Nanobody substitutions against a ribonuclease P protein

A phenylalanine on a beta strand is the landmark of this site, meeting the starting nanobody through both a backbone hydrogen bond and close packing. The target is the protein component of ribonuclease P from Trichlorobacter. All structures and binding outcomes here come from computer prediction, and none has been measured in an assay.

Target sequence: HTAVLSARAPYPKKNRLLRRSDYLRLSSAPAPFFRGRTFVLLVMENGLAVPRIGITVSRKVGNAVVRNRIKRLVRELFRHACASLPACDLHLIARRAAADDAGAALLRHELTTALQKIGSR

Starting nanobody: QVQLVESGGGLVQPGGSLRLSCAASGSSSVFGRMGWYRQAPGEQRESVASMSSKGTTDYADSVKGRFTISRDNAKNTVALQMNSLKPEDTAVYYCHASSTTPDFEISYWGQGTQVTVSS

The predicted pose of the binder on its target:
């Protein structure tokens, strides 16, 4: 899988949402920024220099292979959008519809749309 | 980039009136729903009033008959006329707008404007 070999350090710690308190802060609003068929995306300004993303894919979505595939796809899309994003915290929560090949294609489309709406250049 | 800017908050005595306004910038599309939420200290943010682009309104029971929502689709603005204000209406009021397609929903929030009803 050639694409995996080219993805060295594609998700550095400075762009990761790591603390539980950060996730709780993002959950405070009654409606998420983006609600689509394959995920929900929470977004909030963070006052830092860079955007950060946290990714939740529960066991209800699929087995470890499926969940890791979704996380890899989300990281790839975030990395490509990163330079055009404002300094915000993002929390992506995958939904069951993301699990199969059709769902992965739809997730790519939905997340590309959502990230574009945040970055609006 | 979509930005919502609220105005019109302030300090008012019980029984008084205030008019909140919210202008959305950075969008050429009419939002499917615009409205107002509020949050008092230590409480969850709650819906106050909303209006669809077709004019369908929804009000919290606690404000029916006292608050009136209106919007101007061409200007992407929404307003809330608040009459007969009570101390219980004291909160930060947030403008909310949602953009809806058949496939997804996007929500935008303002930074909030303080309303204080006090003797």
């Amino acid at each position: 899988h050639t694409a995996v070999l080219s993805a060295r350090a594609p998700y550095p710690k400075k762009n990761r949402l790591l603390r539980r308190s950060d996730y709780l802060r993002l959950s405070s609003a009654p409606a998420p920024f983006f609600r689509g068929r394959t995920f929900v995306l929470l977004v909030m300004e963070n006052g830092l220099a860079v955007p950060r993303i946290g990714i939740t894919v529960s066991r209800k979505v699929g087995n470890a292979v499926v969940r890791n595939r979704i996380k890899r796809l989300v990281r790839e899309l975030f990395r490509h959008a990163c330079a055009s994003l404002p300094a915000c915290d993002l929390h992506l929560i995958a939904r069951r519809a993301a699990a199969d090949d059709a769902g992965a294609a739809l997730l790519r489309h939905e997340l590309t749309t959502a990230l574009q709406k945040i970055g609006s250049r | 980039q979509v930005q919502l800017v609220e105005s019109g908050g302030g300090l008012v005595q019980p029984g008084g009136s205030l008019r909140l306004s919210c202008a959305a910038s950075g969008s050429s599309s009419v939002f499917g729903r615009m409205g107002w939420y509020r949050q008092a200290p230590g409480e969850q943010r709650e819906s106050v009033a909303s209006m669809s682009s077709k004019g369908t309104t929804d009000y919290a029971d606690s404000v029916k008959g006292r608050f009136t929502i209106s919007r101007d689709n061409a200007k992407n603005t929404v307003a809330l006329q608040m009459n007969s204000l009570k101390p219980e209406d004291t909160a930060v009021y947030y403008c909310h707008a949602s953009s809806t397609t058949p496939d997804f929903e996007i929500s935008y929030w303002g930074q909030g404007t303080q309303v204080t009803v006090s003797s």

Residues are numbered sequentially along each chain, without an antibody numbering scheme. The site comprises the target's strand from Phe33 to Gly36, the loops on either side, and a helix bearing Thr113 and Lys117. The binder's CDR3 loop runs along the strand, while its framework residues Tyr37, Arg45 and Trp109 rest against the target's Pro30. Each round alters the current lead, initially the starting nanobody, and is judged against it.

Round 1. Q: What happens to predicted binding when the binder carries aspartate 103 to isoleucine? A: It probably deteriorates sharply. Asp103, in CDR3, forms a salt bridge with the target's Arg37, and the variant cannot be placed on the target with confidence. Isoleucine has no charge to offer the arginine, which may explain the loss. The starting design remains the lead.

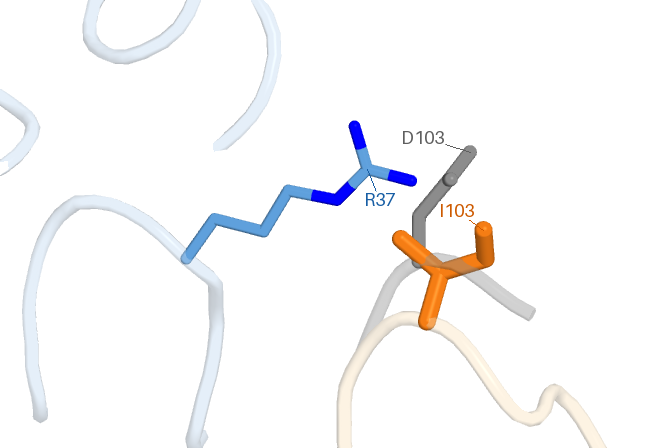
Aspartate 103 to isoleucine near the target's Arg37, overlaid on the earlier pose, with the old side chain gray, the new one orange and target residues blue. Each close-up shows one of several predicted models, with close polar atoms joined by dashes; the text follows the consensus of the predictions, so the two can differ.

Round 2. Q: Is a variant with aspartate 103 to serine, phenylalanine 104 to valine, glutamate 105 to aspartate and serine 107 to asparagine an upgrade or a downgrade? A: A large predicted downgrade, and it is dropped. In the lead, Phe104 lies against the target's Phe34 and Thr113, while Glu105 and Ser107 pair backbone to backbone with the target's Arg35 and Phe33. The variant has no reliable pose. Losing the charge at 103 or the ring at 104 could be responsible, but no substitution is isolated.

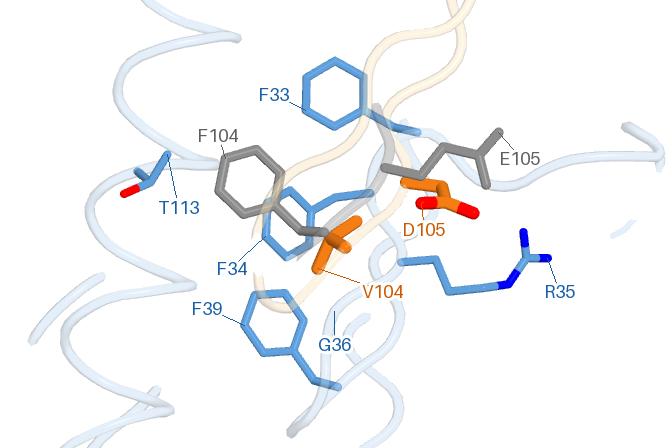
Phenylalanine 104 to valine and glutamate 105 to aspartate, overlaid on the earlier pose near the target's Phe34, Arg35 and Thr113.

Round 3. Q: Would tyrosine 108 to tryptophan be preferred over the current lead? A: No, the lead is predicted to bind far better and is retained. The binder's Tyr108 sits against the target's Phe33, and with tryptophan the complex becomes uncertain. Both side chains are aromatic, so the larger double ring or the missing hydroxyl may be the difficulty.

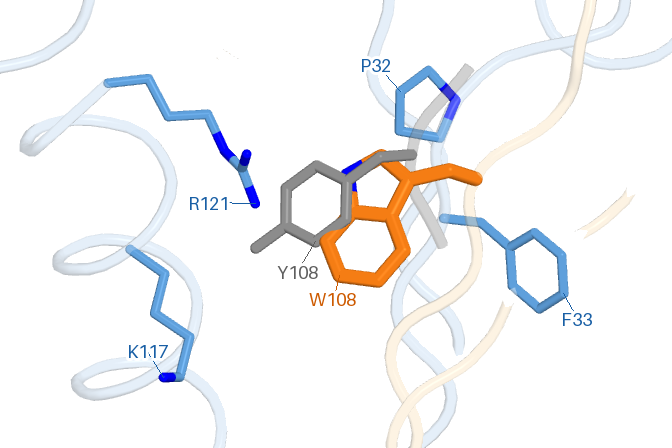
Tyrosine 108 to tryptophan with the target's Pro32, Phe33, Lys117 and Arg121.

Round 4. Q: Would phenylalanine 104 to tyrosine make a stronger or a weaker candidate? A: Stronger, by the prediction, and it becomes the current lead. The binder's Tyr104 touches the target's Phe34 and Thr113 just as phenylalanine does, spanning strand and helix. A ring with a polar tip plausibly suits this partly polar surface, but the unchanged contacts do not explain the gain.

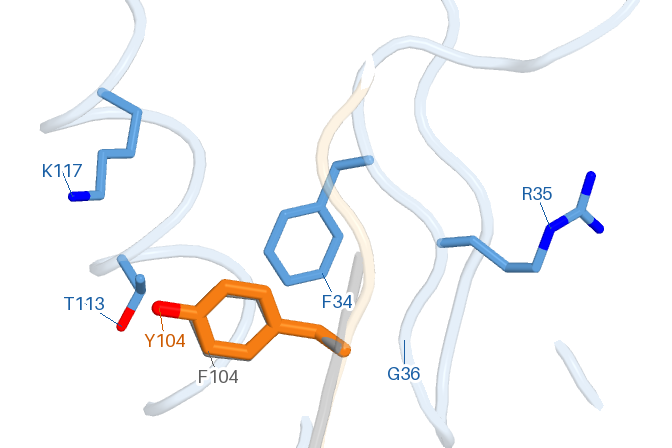
Phenylalanine 104 to tyrosine with the target's Phe34, Thr113 and Lys117.

Round 5. Q: Should serine 107 to lysine be considered a gain-of-binding variant? A: No, it is predicted to lose binding heavily, so serine stays. The binder's Ser107 hydrogen-bonds through its backbone to the target's Phe33, and no dependable pose emerges with lysine. Lysine has the same backbone groups, so its length, or its positive charge on approaching a basic protein, is the likelier obstacle.

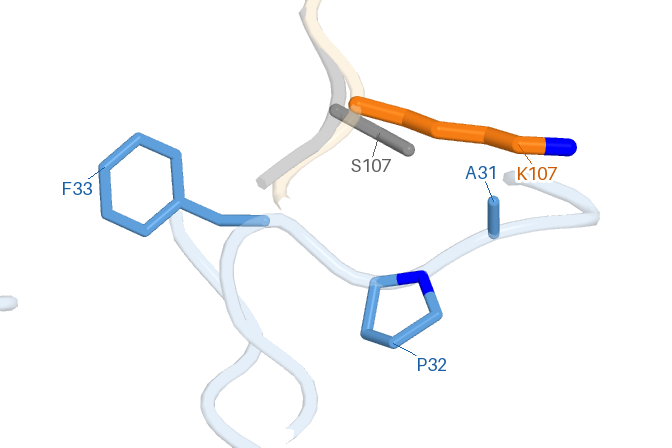
Serine 107 to lysine, overlaid on the earlier pose beside the target's Ala31, Pro32 and Phe33.

Round 6. Q: Would swapping the current lead for a variant with glutamate 105 to leucine and tyrosine 108 to aspartate improve our hit? A: No, the prediction is a major setback, and the lead holds. The binder's Glu105 pairs with the backbone of the target's Arg35, and Tyr108 covers the target's Phe33. The variant's placement is unresolved. Aspartate is a poor chemical substitute for ring packing and leucine removes a negative charge, so either could contribute.

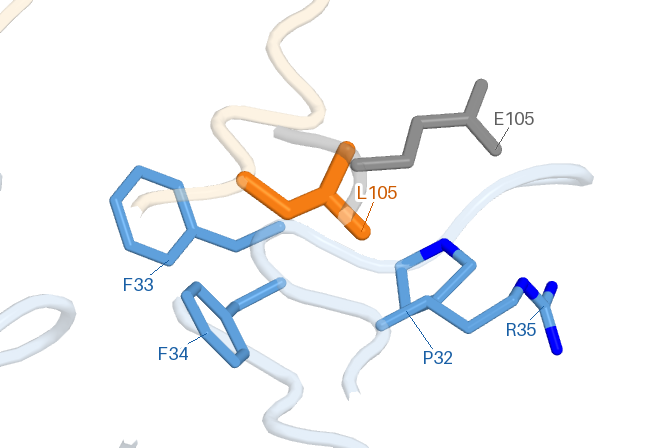
Glutamate 105 to leucine, overlaid on the earlier pose along the target's Pro32 to Arg35.

Round 7. Q: What happens to predicted binding when the binder carries arginine 33 to glutamate and serine 107 to asparagine? A: It probably improves, and both enter the lead. Asn107 keeps the backbone pairing with the target's Phe33, adds a hydrogen bond to the backbone of Pro32 and nestles against Ala31. Elsewhere, the binder's Gln1 reaches the target's Gly119, while Trp109 lets go of Ala31. The binder's position 33, in CDR1, has no lasting target contact before or after. The new contacts point to asparagine, but the charge reversal could also help against a basic target, and the two are not separated.

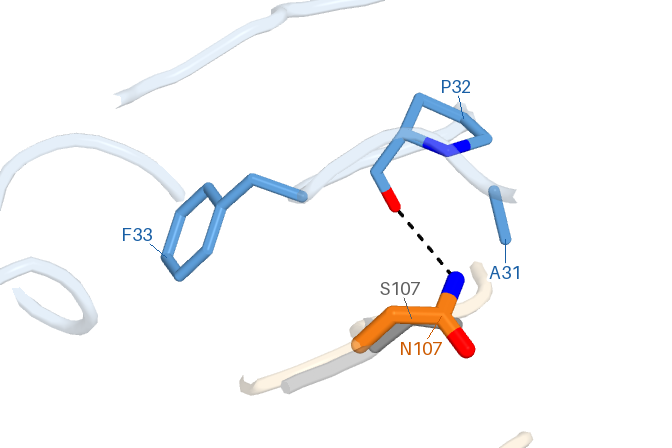
Serine 107 to asparagine with the target's Ala31, Pro32 and Phe33.

Round 8. Q: Is a variant with glutamate 33 to arginine, serine 98 to leucine, threonine 100 to lysine and tyrosine 104 to serine an upgrade or a downgrade? A: A steep downgrade in the prediction, and none is kept. Of these binder positions, only 104 steadily touches the target, at Phe34 and Thr113. The variant finds no convincing fit. Removing that ring is a natural suspect, though the added positive charge may also count against it.

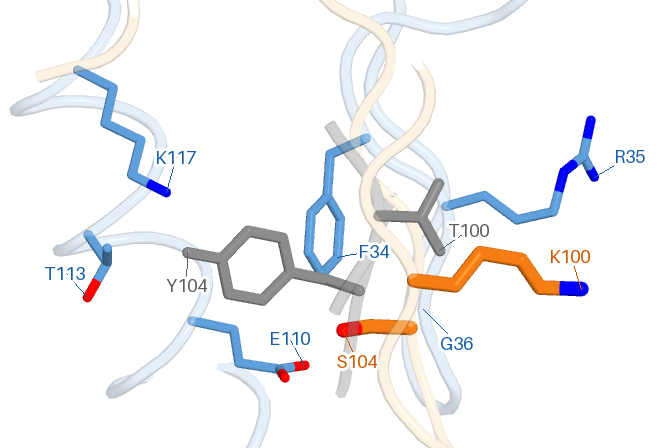
Tyrosine 104 to serine and threonine 100 to lysine near the target's Phe34, Thr113 and Lys117.

Round 9. Q: Would a variant with glycine 32 to alanine and serine 99 to glutamate be preferred over the current lead? A: No; neither is predicted to bind noticeably better, so the lead stands. The binder's position 32, in CDR1, makes no sustained contact in either form. Ser99 in CDR3 also has none, whereas Glu99 forms a salt bridge with the target's Lys117. Exposed salt bridges compete with water and can be worth little, or the alanine may offset a small gain.

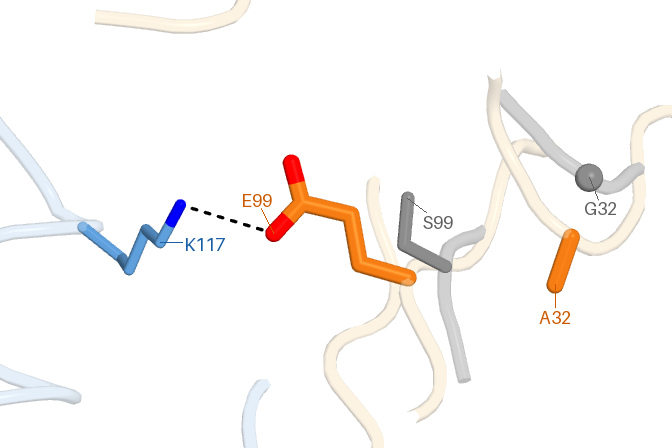
Serine 99 to glutamate and glycine 32 to alanine, with the target's Lys117.

Round 10. Q: Would tyrosine 104 to serine with tyrosine 108 to isoleucine make a stronger or a weaker candidate? A: Much weaker, the prediction suggests, and both tyrosines stay. These binder rings lie against the target's Phe34 and Phe33 respectively, and without them no trustworthy complex appears. Neither replacement offers a flat aromatic face, which probably matters, although their shares of the loss are unknown.

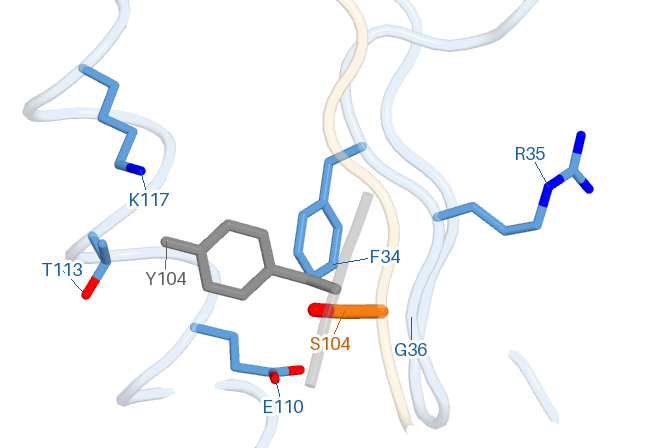
Tyrosine 104 to serine with the target's Phe34, Thr113 and Lys117.

Round 11. Q: Should asparagine 107 to phenylalanine be considered a gain-of-binding variant? A: No, a large loss is predicted, and asparagine is retained. The binder's Asn107 fits against the target's Ala31 and hydrogen-bonds to the backbone at Pro32 and Phe33. With phenylalanine the pose is in doubt. Together with the lysine result, this suggests a spot suited to a compact polar side chain.

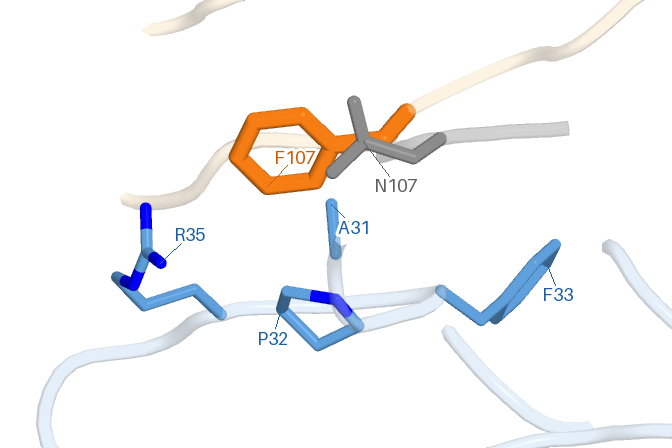
Asparagine 107 to phenylalanine with the target's Ala31, Pro32, Phe33 and Arg35.

Round 12. Q: Would swapping the current lead for a variant with aspartate 103 to glutamine, tyrosine 104 to histidine, glutamate 105 to tyrosine and isoleucine 106 to tyrosine improve our hit? A: No, it is a severe predicted setback and is discarded. In this lead, Asp103 only grazes the target's Gly36, Arg37 and Glu110. Tyr104 and Glu105 hold their places along the strand, and Ile106 tucks against the target's Phe33, Phe34 and Lys117. The variant cannot be positioned reliably. A tyrosine at 106 may crowd that space, but the other substitutions could equally be at fault.

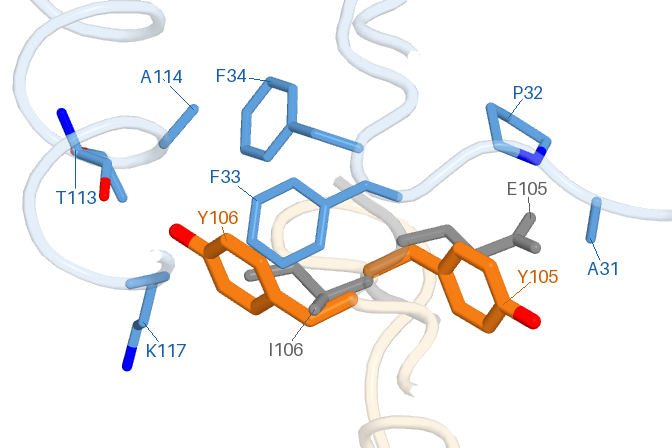
Glutamate 105 to tyrosine and isoleucine 106 to tyrosine, overlaid on the earlier pose near the target's Phe33, Phe34 and Lys117.

Round 13. Q: What happens to predicted binding when the binder carries tyrosine 104 to glycine, glutamate 105 to glutamine, isoleucine 106 to threonine and asparagine 107 to glycine? A: It probably falls a long way, leaving the lead unchanged. This stretch of CDR3 supplies the backbone pairing with the target's Phe33 and Arg35 and the packing around Phe34. No credible pose remains. The substitutions strip away hydrophobic surface, and the glycines may make the stretch too flexible to pair as a strand.

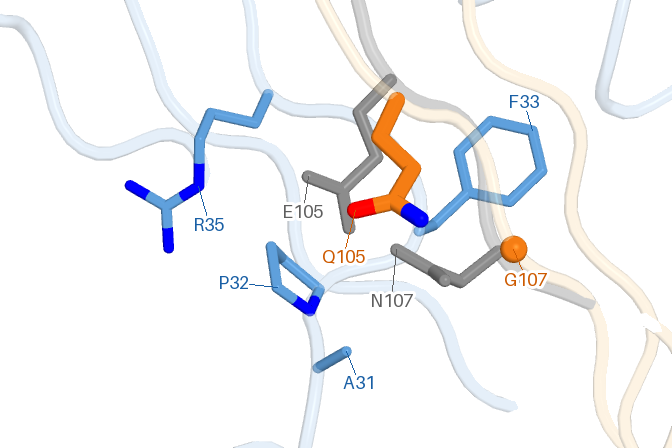
Glutamate 105 to glutamine and asparagine 107 to glycine, overlaid on the earlier pose near the target's Pro32, Phe33 and Arg35.

Round 14. Q: Is a variant with aspartate 103 to lysine, tyrosine 104 to serine, glutamate 105 to aspartate and tyrosine 108 to valine an upgrade or a downgrade? A: A large computed downgrade, so it is set aside. The binder gives up the rings that meet the target's Phe33 and Phe34, shortens the side chain opposite Arg35, and turns positive at a position that brushes Arg37. Its placement is uncertain, and lost packing and charge repulsion are both plausible causes.

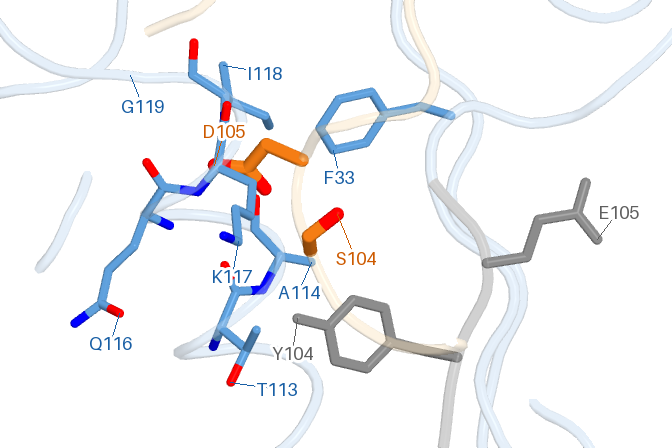
Glutamate 105 to aspartate and tyrosine 104 to serine, overlaid on the earlier pose with the target's Phe33, Thr113 and Lys117.

Round 15. Q: Would tyrosine 104 to phenylalanine be preferred over the current lead? A: No; the two are predicted to bind about equally, and tyrosine stays. Either binder ring lies against the target's Phe34 and Thr113. The advantage seen for tyrosine in round 4 does not recur here, which suggests that the ring does most of the work and the hydroxyl's value depends on the surrounding sequence.

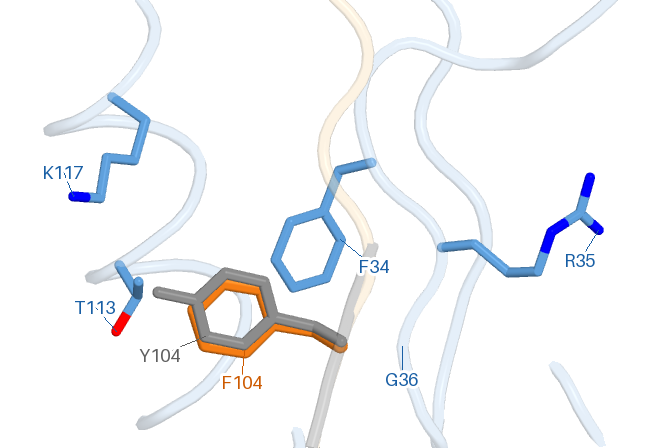
Tyrosine 104 to phenylalanine with the target's Phe34, Thr113 and Lys117.

Round 16. Q: Would serine 28 to isoleucine, serine 98 to leucine, serine 99 to glutamate and isoleucine 106 to valine together make a stronger or a weaker candidate? A: Stronger, as modelled, and all four join the lead. The binder's Val106 keeps isoleucine's contacts with the target's Phe33, Phe34 and Lys117. Glu99 forms a salt bridge to Lys117, and Tyr104 now leans on that lysine too. Ile28 in CDR1 and Leu98 in CDR3, like the serines they replace, have no persistent target contact. The smaller valine may let its neighbors settle around the lysine. The same salt bridge comes without a gain in round 9, and no single substitution can take the credit.

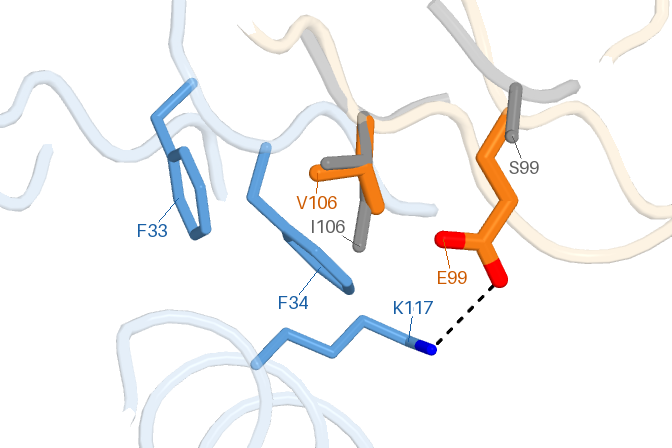
Isoleucine 106 to valine and serine 99 to glutamate with the target's Phe33, Phe34 and Lys117.

Round 17. Q: Should glutamate 105 to phenylalanine be considered a gain-of-binding variant? A: No, predicted binding drops drastically, and glutamate is kept. The binder's Glu105 pairs with the target's Arg35 through the backbone, yet changing only its side chain leaves no secure pose. That contact does not explain the loss. The negative charge may help near the arginine, or the ring may disturb the loop.

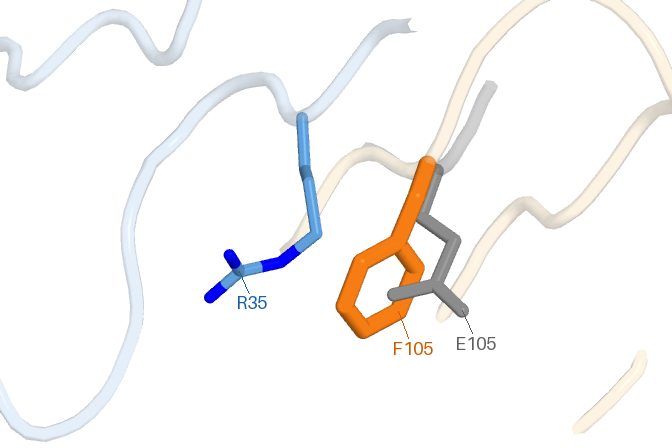
Glutamate 105 to phenylalanine, overlaid on the earlier pose beside the target's Arg35.

Round 18. Q: Would swapping the current lead for a variant with tyrosine 104 to phenylalanine and valine 106 to isoleucine improve our hit? A: No, it is a predicted setback, and the lead is kept. The binder's Ile106 touches the same target residues as valine. Phe104 retains the target's Phe34 and Thr113 but loses tyrosine's contact with Lys117. Tyrosine and valine may fit around that lysine better as a pair, although this round does not separate them.

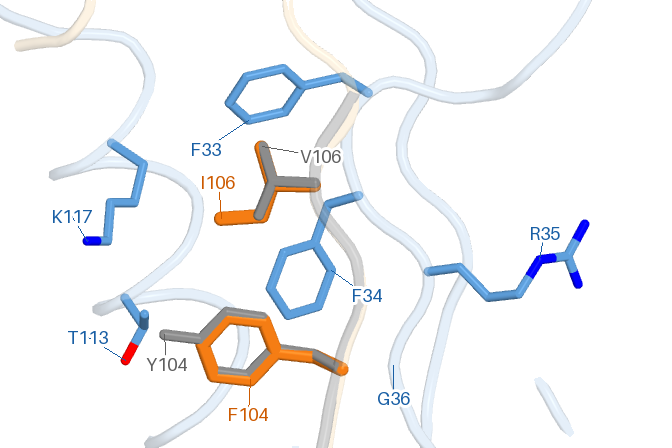
Tyrosine 104 to phenylalanine and valine 106 to isoleucine with the target's Phe33, Phe34, Thr113 and Lys117.

The best design overall is the lead from round 16, which has a confidently modelled interface and is predicted to bind far better than the start. It carries Ile28, Glu33, Leu98, Glu99, Tyr104, Val106 and Asn107.

Final nanobody: QVQLVESGGGLVQPGGSLRLSCAASGSISVFGEMGWYRQAPGEQRESVASMSSKGTTDYADSVKGRFTISRDNAKNTVALQMNSLKPEDTAVYYCHALETTPDYEVNYWGQGTQVTVSS

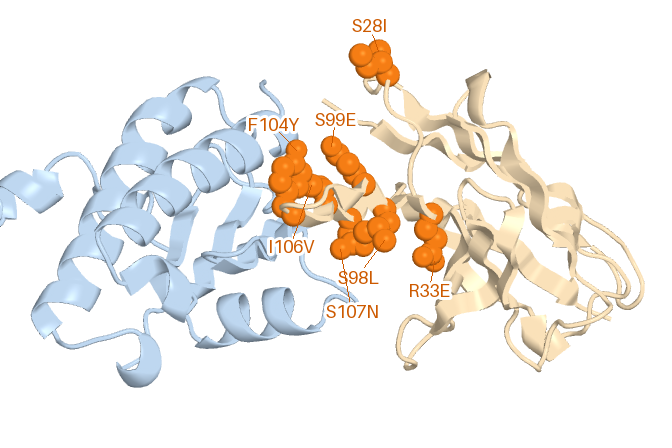
The final complex, with the target pale blue, the binder pale orange and the side chains that differ from the start as orange spheres.

What does this target want from a binder? The predictions favor a CDR3 that pairs with the target's strand, using the backbones of binder residues 105 and 107 against Arg35 and Phe33. They favor an aromatic ring at 104, preferably tyrosine, over the target's Phe34, Thr113 and Lys117. Position 106 suits a branched hydrophobic side chain, with valine in the best combination. Position 107 suits a compact polar one, with asparagine also reaching the target's Ala31 and Pro32, and 108 suits tyrosine against Phe33.

Around that core, the favored binder keeps Asp103 and Glu105, although Asp103 is no longer a firm contact. Its Glu99 pairs with the target's Lys117, a bridge of unproven individual value, and its framework Arg45 and Trp109 rest against Pro30. The predictions argue against isoleucine at 103, phenylalanine at 105, lysine or phenylalanine at 107, and tryptophan at 108. They also disfavor every tested combination that replaces the ring at 104 with a small side chain or makes CDR3 more positive.